This nanobody (a single-domain VHH antibody) was designed against a DUF3006 domain-containing protein from Gammaproteobacteria. Both chains are numbered sequentially from their first residue, not by an antibody scheme.

Target sequence: MKFDMSIDDNYASFIDKESGEAVFVESFDNVDFEVRIGTVTDSQEAGIIRAKTSDELNTKLEEVFRKFKGK

Starting nanobody: EVQLQASGGGLVQAGGSLRLSCAASGSIIGTYLMAWYRQSPGKERELVAKSGPFGISYADSVKGRFTISNDAAKNTVDLQMNSLKPEDTAVYYCNAAPLGGTWRSSDPNNVWGQGTQVTVSS

Here is the predicted structure of the unmutated complex.
Amino acid sequence: MKFDMSIDDNYASFIDKESGEAVFVESFDNVDFEVRIGTVTDSQEAGIIRAKTSDELNTKLEEVFRKFKGK
Amino acid sequence: EVQLQASGGGLVQAGGSLRLSCAASGSIIGTYLMAWYRQSPGKERELVAKSGPFGISYADSVKGRFTISNDAAKNTVDLQMNSLKPEDTAVYYCNAAPLGGTWRSSDPNNVWGQGTQVTVSS
Repeated sequence: MKFDMSIDDNYASFIDKESGEAVFVESFDNVDFEVRIGTVTDSQEAGIIRAKTSDELNTKLEEVFRKFKGK
Repeated sequence: EVQLQASGGGLVQAGGSLRLSCAASGSIIGTYLMAWYRQSPGKERELVAKSGPFGISYADSVKGRFTISNDAAKNTVDLQMNSLKPEDTAVYYCNAAPLGGTWRSSDPNNVWGQGTQVTVSS
């Protein structure tokens, strides 16, 4: 799954249609980004990311997703 | 295809109330994440309230004063605004993000409803 969120996004979803895996990200202040991981119908809180740039945000999203899958 | 119409704006005194409605051409409840944004001149559009898979959420600046609700009979998503303040003055927009697809709120190709002006005088 590739993450290409912008630091300006208040909401983003990333869906792997083949596996059914989904990542949802929400931010009202564009500093703290709440992450949920699972499927479209059944997802869990996966933590909060703080990021100042889109590159930092997407790097941390990849890390959070990888840790979630490794469990 | 979903088409959005925002309405209900106007001029109101501080402390007053307004109810905004976002009407869609197709079924929206359970199919889309619905959100209200607002934008003042010279500022970026900011998320005010949303209803969708995470439940209902509000910006801190409007918590306790604004309420998002669905009206399935009218196929609308409404925003009840109480205890209005001059800083709530903005053009308010509604937006629909498809559930079950890859989507980003800042995507320039997103379909936005026409805005409705809310002006709160002191």

In the modelled complex, the nanobody sat on the strand residues Y11 to I15 and on the neighbouring loop from D4 to N10, reaching across to F24, E26, F28, R36 and V40. Its CDR3 did much of the work. The backbone of W103 hydrogen-bonded to target S13 while its ring packed on Y11, and R104, S105 and S106 lay along the acidic loop that holds D8 and D9. From CDR2, F54 rested on a patch made of Y11, F24, E26 and R36, while K50 formed a salt bridge with E26. S57, A59 and the framework residue L47 leaned on F28.

Every structure here is computed, and each effect on binding is likewise a computational call, based on how a structure prediction model scored the interface. Nothing was measured, so whether any of these designs really binds is unknown. Each mutant was compared with the best design at that point, the baseline.

The first mutant was Y58N+A97V. Y58, in CDR2, only grazed target F28, while A97, at the start of CDR3, packed on Y11. Binding-wise, the Y58N+A97V variant was predicted to be impaired, so the starting design remained the baseline. N58 still brushed F28, but V97 had no steady contact with the target. Valine is bulkier than alanine, and may have fitted less well beside Y11. R104 gained a salt bridge with D4, which evidently didn't compensate.

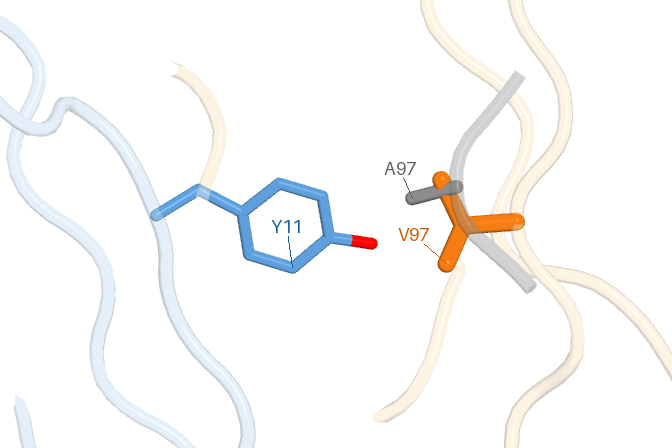
A97V beside target residue Y11, with the old side chain in gray, the new one in orange and the target in blue. Each close-up shows one of several predicted models, with close polar atoms joined by dashes; only those that persist from model to model count as bonds in the text.

Next came T102D+S105A, both in CDR3. The side chain of T102 hydrogen-bonded to the backbone of I15 and packed on F14. The side chain of S105 hydrogen-bonded to the backbone of N10 and Y11, while its own backbone bonded to D9 and Y11. The outcome of T102D+S105A was a predicted loss of binding to the target, and the baseline stood. D102 kept the bond to I15 but not the F14 contact. A105 kept only the bonds made by its backbone. Alanine has no polar side-chain group, so the lost bonds to N10 and Y11 are a likely cost.

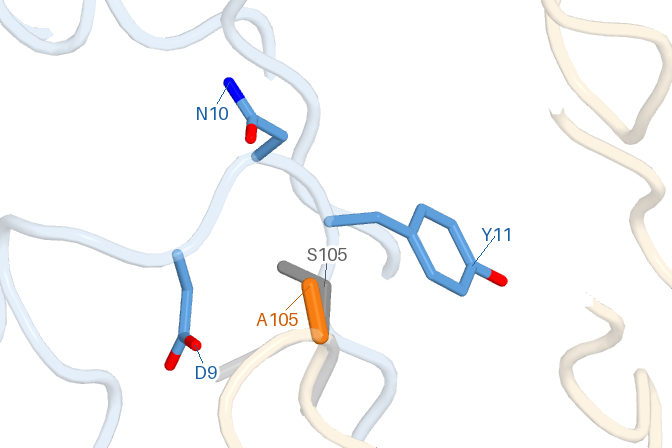
S105A and the target residues D9, N10 and Y11.

A59S+A97D+W103L+S106E touched more of the interface. A59 packed on F28, A97 and W103 on Y11, and S106 on D8 and D9, with hydrogen bonds to D9 from both its backbone and its side chain. Honestly, the A59S+A97D+W103L+S106E mutant looked like a step backward in the predictions, and it was not carried forward. D97 gained a hydrogen bond to Y11, and L103 still packed there while adding S13. E106 lost its side-chain bond to D9 and its contact with D8. A negative glutamate probably suits a spot beside two aspartates poorly.

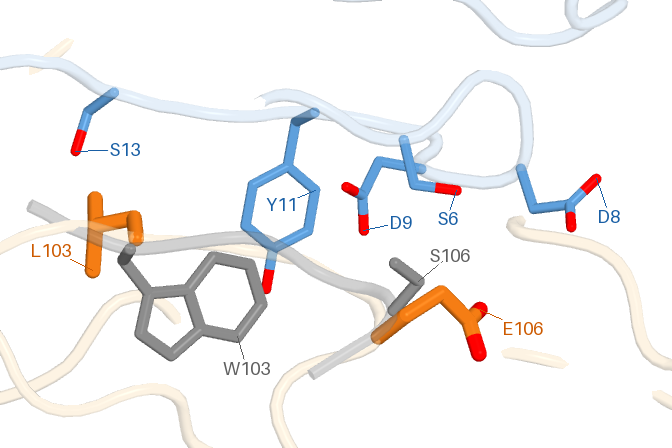
W103L and S106E near the target residues S6, D8, D9, Y11 and S13.

The same baseline then took I56T+T102N+W103S+S105P. I56 had no steady contact, while T102, W103 and S105 held I15, S13 and Y11 as described above. Binding-wise, the I56T+T102N+W103S+S105P variant came out impaired in the model, leaving the baseline as it was. N102 preserved both of the old T102 contacts, and S103 kept its backbone bonds to S13 but no longer packed on Y11. P105 packed on D9 and Y11 without any hydrogen bonds. Serine has no ring and proline no polar side chain, so both swaps removed something this strand had been using.

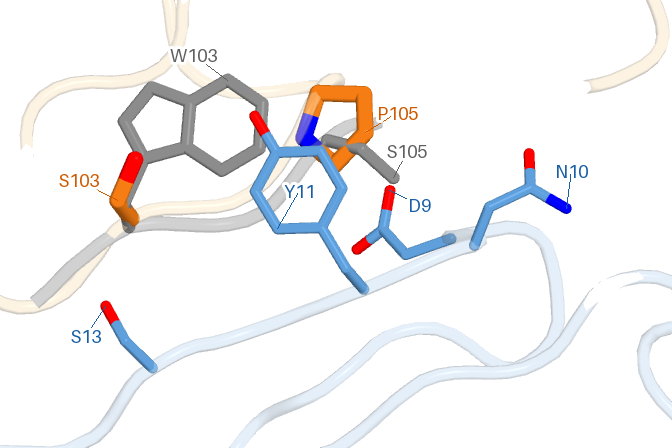
S105P and W103S with the target residues D9, N10, Y11 and S13.

R104K+S105E put two charged side chains next to the acidic loop. R104 hydrogen-bonded to the backbone of D4 and packed on D9, while S105 bonded to N10 and Y11. The outcome of R104K+S105E was no real change in predicted binding to the target, so the baseline was kept. K104 held on to D4, now with a salt bridge, and E105 kept its bond to the backbone of N10 despite lying close to the like-charged D9. Lysine carries the same positive charge as arginine, which may be why the swap at 104 was tolerated.

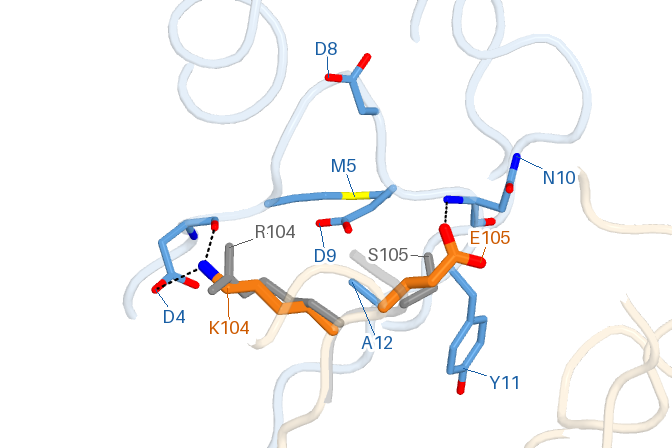
S105E and R104K near the target residues D4, M5, D8, D9, N10, Y11 and A12.

F54W+T102N paired a CDR2 mutation with one in CDR3. F54 packed on Y11, F24, E26 and R36, and T102 on F14, with its side-chain bond to I15. Honestly, the F54W+T102N mutant looked like a large improvement by the model's reckoning, and W54 and N102 both entered the baseline. The contacts don't readily explain it. W54 packed on F24 and R36 only, and N102 kept the I15 bond but not F14. Tryptophan's larger aromatic surface may suit the F24 and R36 patch, though the two mutations were never separated.

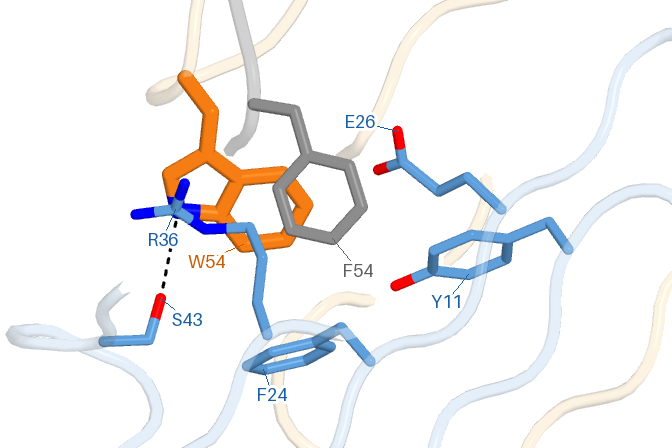
F54W over the target residues Y11, F24, E26, R36 and S43.

On that new baseline came A59F+G100S+R104D+S105W. A59 packed on F28, G100 lightly touched I15 and V40, R104 formed a salt bridge with D4, and S105 bonded to D9, N10 and Y11. Binding-wise, the A59F+G100S+R104D+S105W variant was predicted to be badly impaired, and the baseline held. The model could no longer place the nanobody with confidence, so there are no new contacts to read. R104D is a plausible contributor, since it sets a negative charge where a positive one had faced D4.

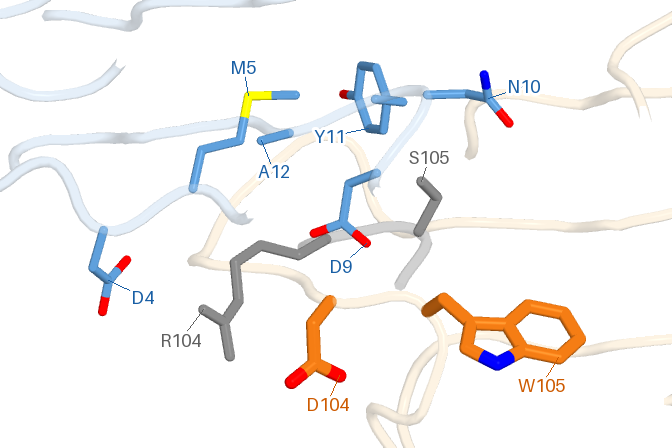
R104D and S105W with the target residues D4, M5, D9, N10, Y11 and A12.

W103Y+S106G followed. W103 packed on Y11 and hydrogen-bonded to S13 through its backbone, and S106 met D8 and D9. The outcome of W103Y+S106G was a predicted gain in binding to the target, and Y103 and G106 joined the baseline. Y103 kept the contact with Y11 and the bonds to S13, while G106 kept only its backbone bond to D9. Tyrosine is still aromatic, so the ring against Y11 was preserved in a smaller form. Which of the two mutations mattered more is unknown.

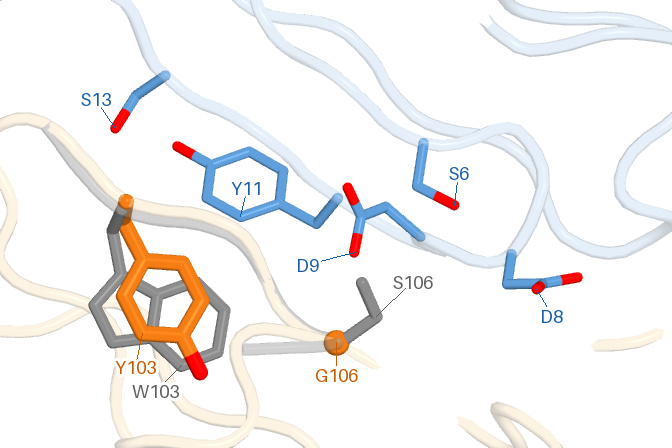
W103Y and S106G near the target residues S6, D8, D9, Y11 and S13.

L33Y+G106F added aromatic rings in CDR1 and CDR3. L33 only skimmed Y11, and G106 held D9 through its backbone. Honestly, the L33Y+G106F mutant looked like a wash on the computed scores, so the baseline didn't move. Y33 touched Y11 and V40 lightly, and F106 packed on D8 while keeping the D9 bond. Meanwhile, K50 lost its salt bridge with E26, which may have offset the added contact.

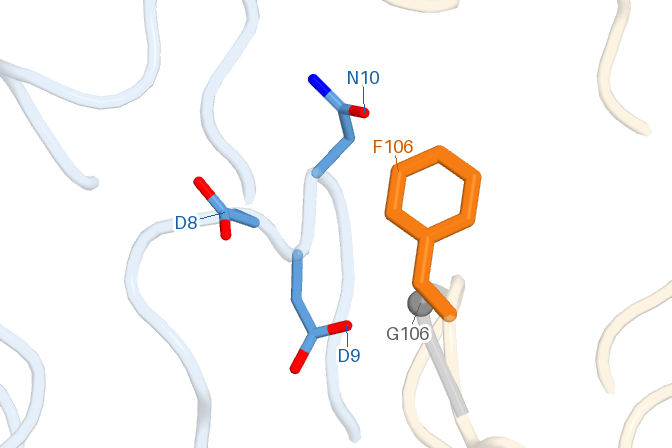
G106F beside the target residues D8, D9 and N10.

T31S+I56T+G100N+S105D came next. T31 and I56 had no steady contact, G100 brushed I15 and V40, and the side chain of S105 bonded to the backbone of N10 and Y11. Binding-wise, the T31S+I56T+G100N+S105D variant was improved, according to the model, and all of its mutations were carried forward. N100 now packed on V40. D105 kept all of S105's bonds to N10 and Y11 and also packed on N10, even though it sat close to the like-charged D9. Aspartate is compact and polar, as serine is, which may be why those bonds survived.

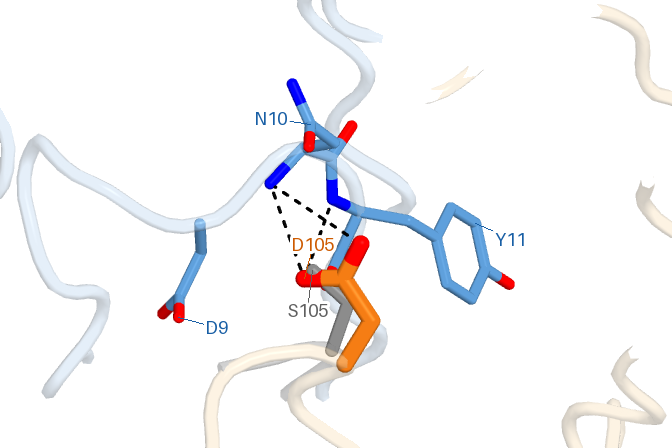
S105D with the target residues D9, N10 and Y11.

W54F+Y103W exchanged one aromatic residue for another at two positions. W54 packed on F24 and R36, and Y103 on Y11, with backbone bonds to S13. The outcome of W54F+Y103W was a large predicted loss of binding to the target, and the baseline was retained. No reliable pose came back, so contacts can't explain the drop. Since both positions stayed aromatic, the size of each ring may matter here.

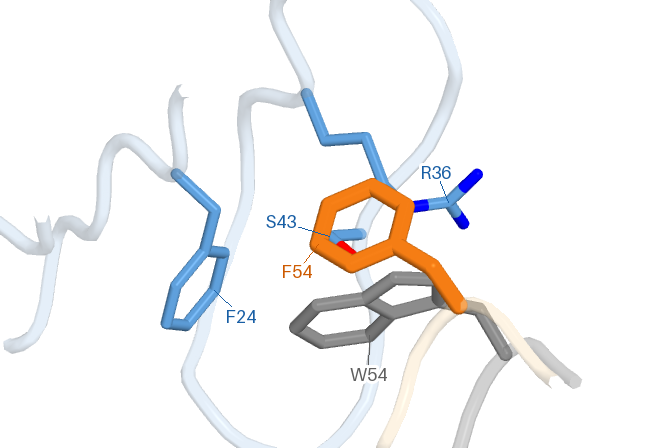
W54F laid onto the earlier design's pose, with the target residues F24, R36 and S43.

In Y58N+A59V+N100K+N102F, Y58 and A59 had faced F28, N100 packed on V40, and the side chain of N102 bonded to the backbone of I15. Honestly, the Y58N+A59V+N100K+N102F mutant looked like a big step backward in the predictions, and none of it was kept. Again the model gave no trustworthy placement. Phenylalanine's side chain can't form the hydrogen bond that N102 made, which is one possible cause among several.

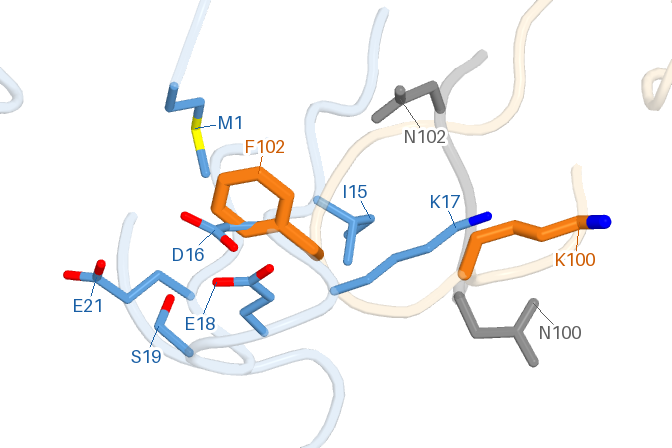
N102F and N100K laid onto the earlier design's pose, with the target residues M1, I15, D16, K17, E18, S19 and E21.

L99A+Y103S+D105R+N110S was spread along CDR3. L99 made light contact with Y11, I15, F24 and V40, Y103 and D105 held S13, Y11 and N10, and N110 touched nothing steadily. Binding-wise, the L99A+Y103S+D105R+N110S variant was severely impaired by the model's estimate, so the baseline stayed put. The pose was lost here too. L99A and Y103S both strip away hydrophobic bulk near Y11, a likely part of the damage.

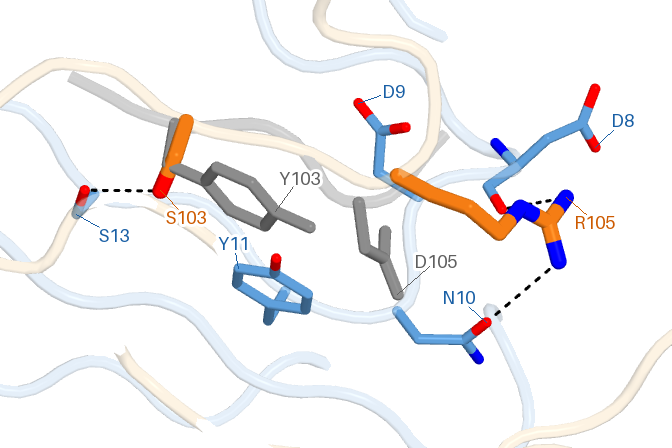
D105R and Y103S with the target residues D8, D9, N10, Y11 and S13.

Y58H+D105Y changed a residue that grazed F28 and one that bonded to N10 and Y11. The outcome of Y58H+D105Y was a large loss of predicted binding to the target, and the baseline survived. H58 touched F28 just as lightly as Y58 had. Y105 packed on D9 but made none of D105's hydrogen bonds, and S57 lost its bond to E26. A bulky ring seems a poor stand-in for a small, acidic side chain at 105.

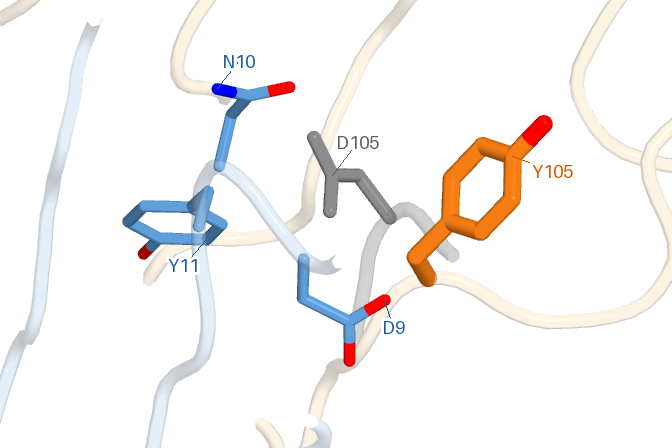
D105Y near the target residues D9, N10 and Y11.

W54F+D105E was a milder pair on paper. W54 packed on F24 and R36, and D105 bonded to N10 and Y11. Honestly, the W54F+D105E mutant looked like a big step backward, at least computationally, and the baseline was unchanged. F54 covered the same target residues. E105 kept its bond to N10 but lost those to Y11. Glutamate has the same charge as aspartate on a longer side chain, so length may be what counted at 105.

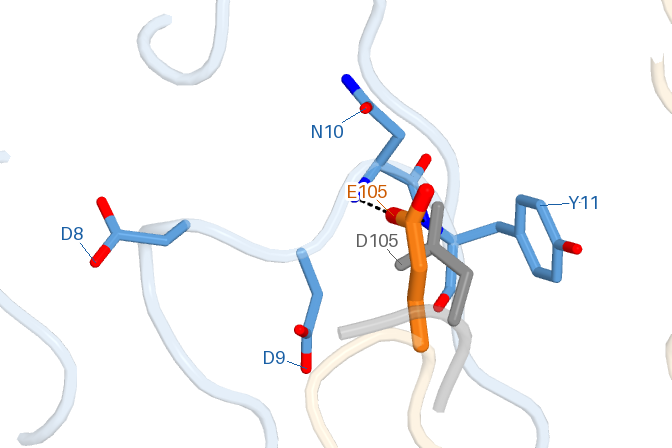
D105E with the target residues D8, D9, N10 and Y11.

W54Y+L99I+G101F+N102S altered CDR2 and the middle of CDR3. W54 lay on F24 and R36, L99 lightly touched its hydrophobic neighbours, G101 bonded to S13 through its backbone, and N102 bonded to I15. Binding-wise, the W54Y+L99I+G101F+N102S variant was strongly impaired in the predictions, and the baseline was kept. The contacts explain little. Y54 even added Y11, I99 packed on V40, and the bonds at 101 and 102 remained. Replacing glycine with a large phenylalanine at 101 may have carried a cost that the contacts don't show.

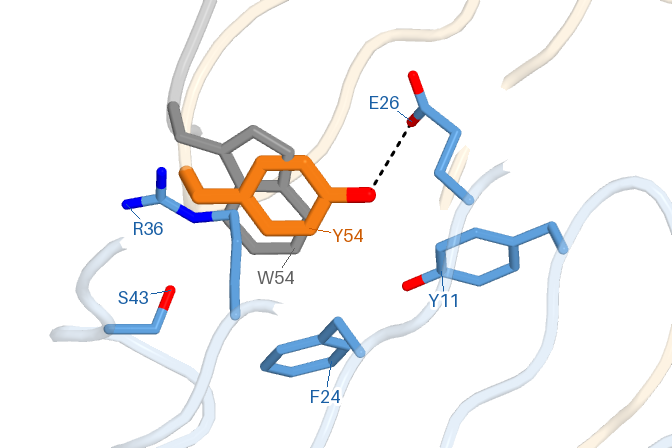
W54Y over the target residues Y11, F24, E26, R36 and S43.

N100I+G106N changed the residue on V40 and the glycine whose backbone held D9. The outcome of N100I+G106N was a large predicted loss of binding to the target, so both mutations were dropped. I100 no longer packed on V40 and merely brushed I15. N106 kept the D9 bond and packed on D9 as well. The lost V40 contact may have contributed, but it seems a small change for so large a drop.

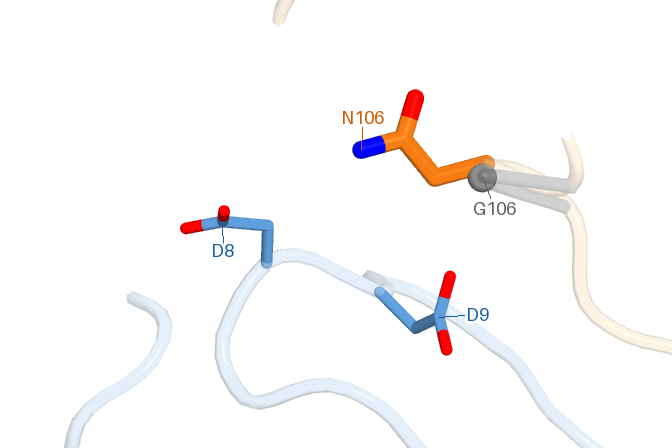
G106N beside the target residues D8 and D9.

W54F+G106S restored the starting residues at both positions. W54 packed on F24 and R36, and G106 bonded to D9 through its backbone. Honestly, the W54F+G106S mutant looked like a step backward in the model's view, and it was set aside. F54 still packed on F24 and R36, and S106 gained contact and a side-chain hydrogen bond with D9. The contacts alone would not have predicted this. Phenylalanine's smaller aromatic surface is a possible reason.

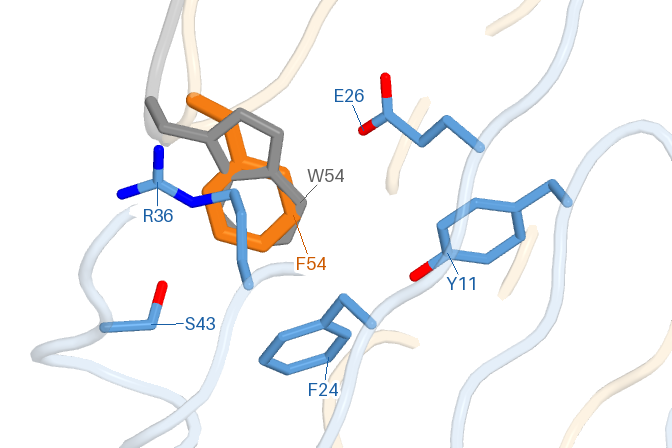
W54F with the target residues Y11, F24, E26, R36 and S43.

That left the T31S+I56T+G100N+S105D mutant as the overall best. It also carries F54W, T102N, W103Y and S106G from the earlier rounds, and it is predicted to bind far better than the starting design.

Final nanobody: EVQLQASGGGLVQAGGSLRLSCAASGSIIGSYLMAWYRQSPGKERELVAKSGPWGTSYADSVKGRFTISNDAAKNTVDLQMNSLKPEDTAVYYCNAAPLNGNYRDGDPNNVWGQGTQVTVSS

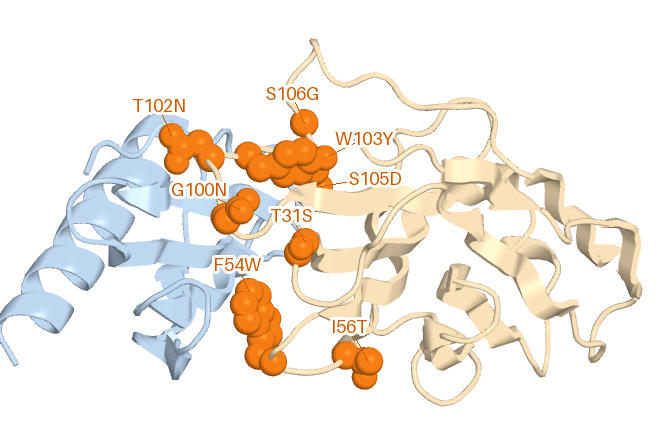
The whole final complex, with the target in pale blue, the nanobody in pale orange, and the side chains that differ from the start shown as orange spheres.

What does this target want from a binder? The predictions favor a CDR3 that runs along Y11 to S13, with an aromatic residue at 103. Tyrosine is in the best design, and the mutants with leucine or serine there all ranked lower. At 105, they favor a short polar side chain that can hydrogen-bond to the backbone of N10 and Y11. Aspartate served well despite its closeness to D9, while alanine, proline and the bulky or longer replacements brought no gain. At 104, a positive charge suits the acidic D4 and D9. Lysine was tolerated, and the one mutant with aspartate there did far worse.

In CDR2, tryptophan at 54 looks like the best cover for F24 and R36, since every mutant that replaced it scored lower. Position 102 favors asparagine bonding to I15, but that bond isn't enough on its own, because losing mutants kept it too. Position 106 seems to favor glycine, and small residues at 59 and 97 appear safest against F28 and Y11.

The predictions also advise against putting glutamate beside D8 and D9 at 106, or a bulky residue at 101. These lessons come with a caveat: every mutant combined several mutations, so the evidence for any single position is suggestive rather than isolated. Added contacts were also a poor guide on their own, as several mutants gained them and still ranked lower.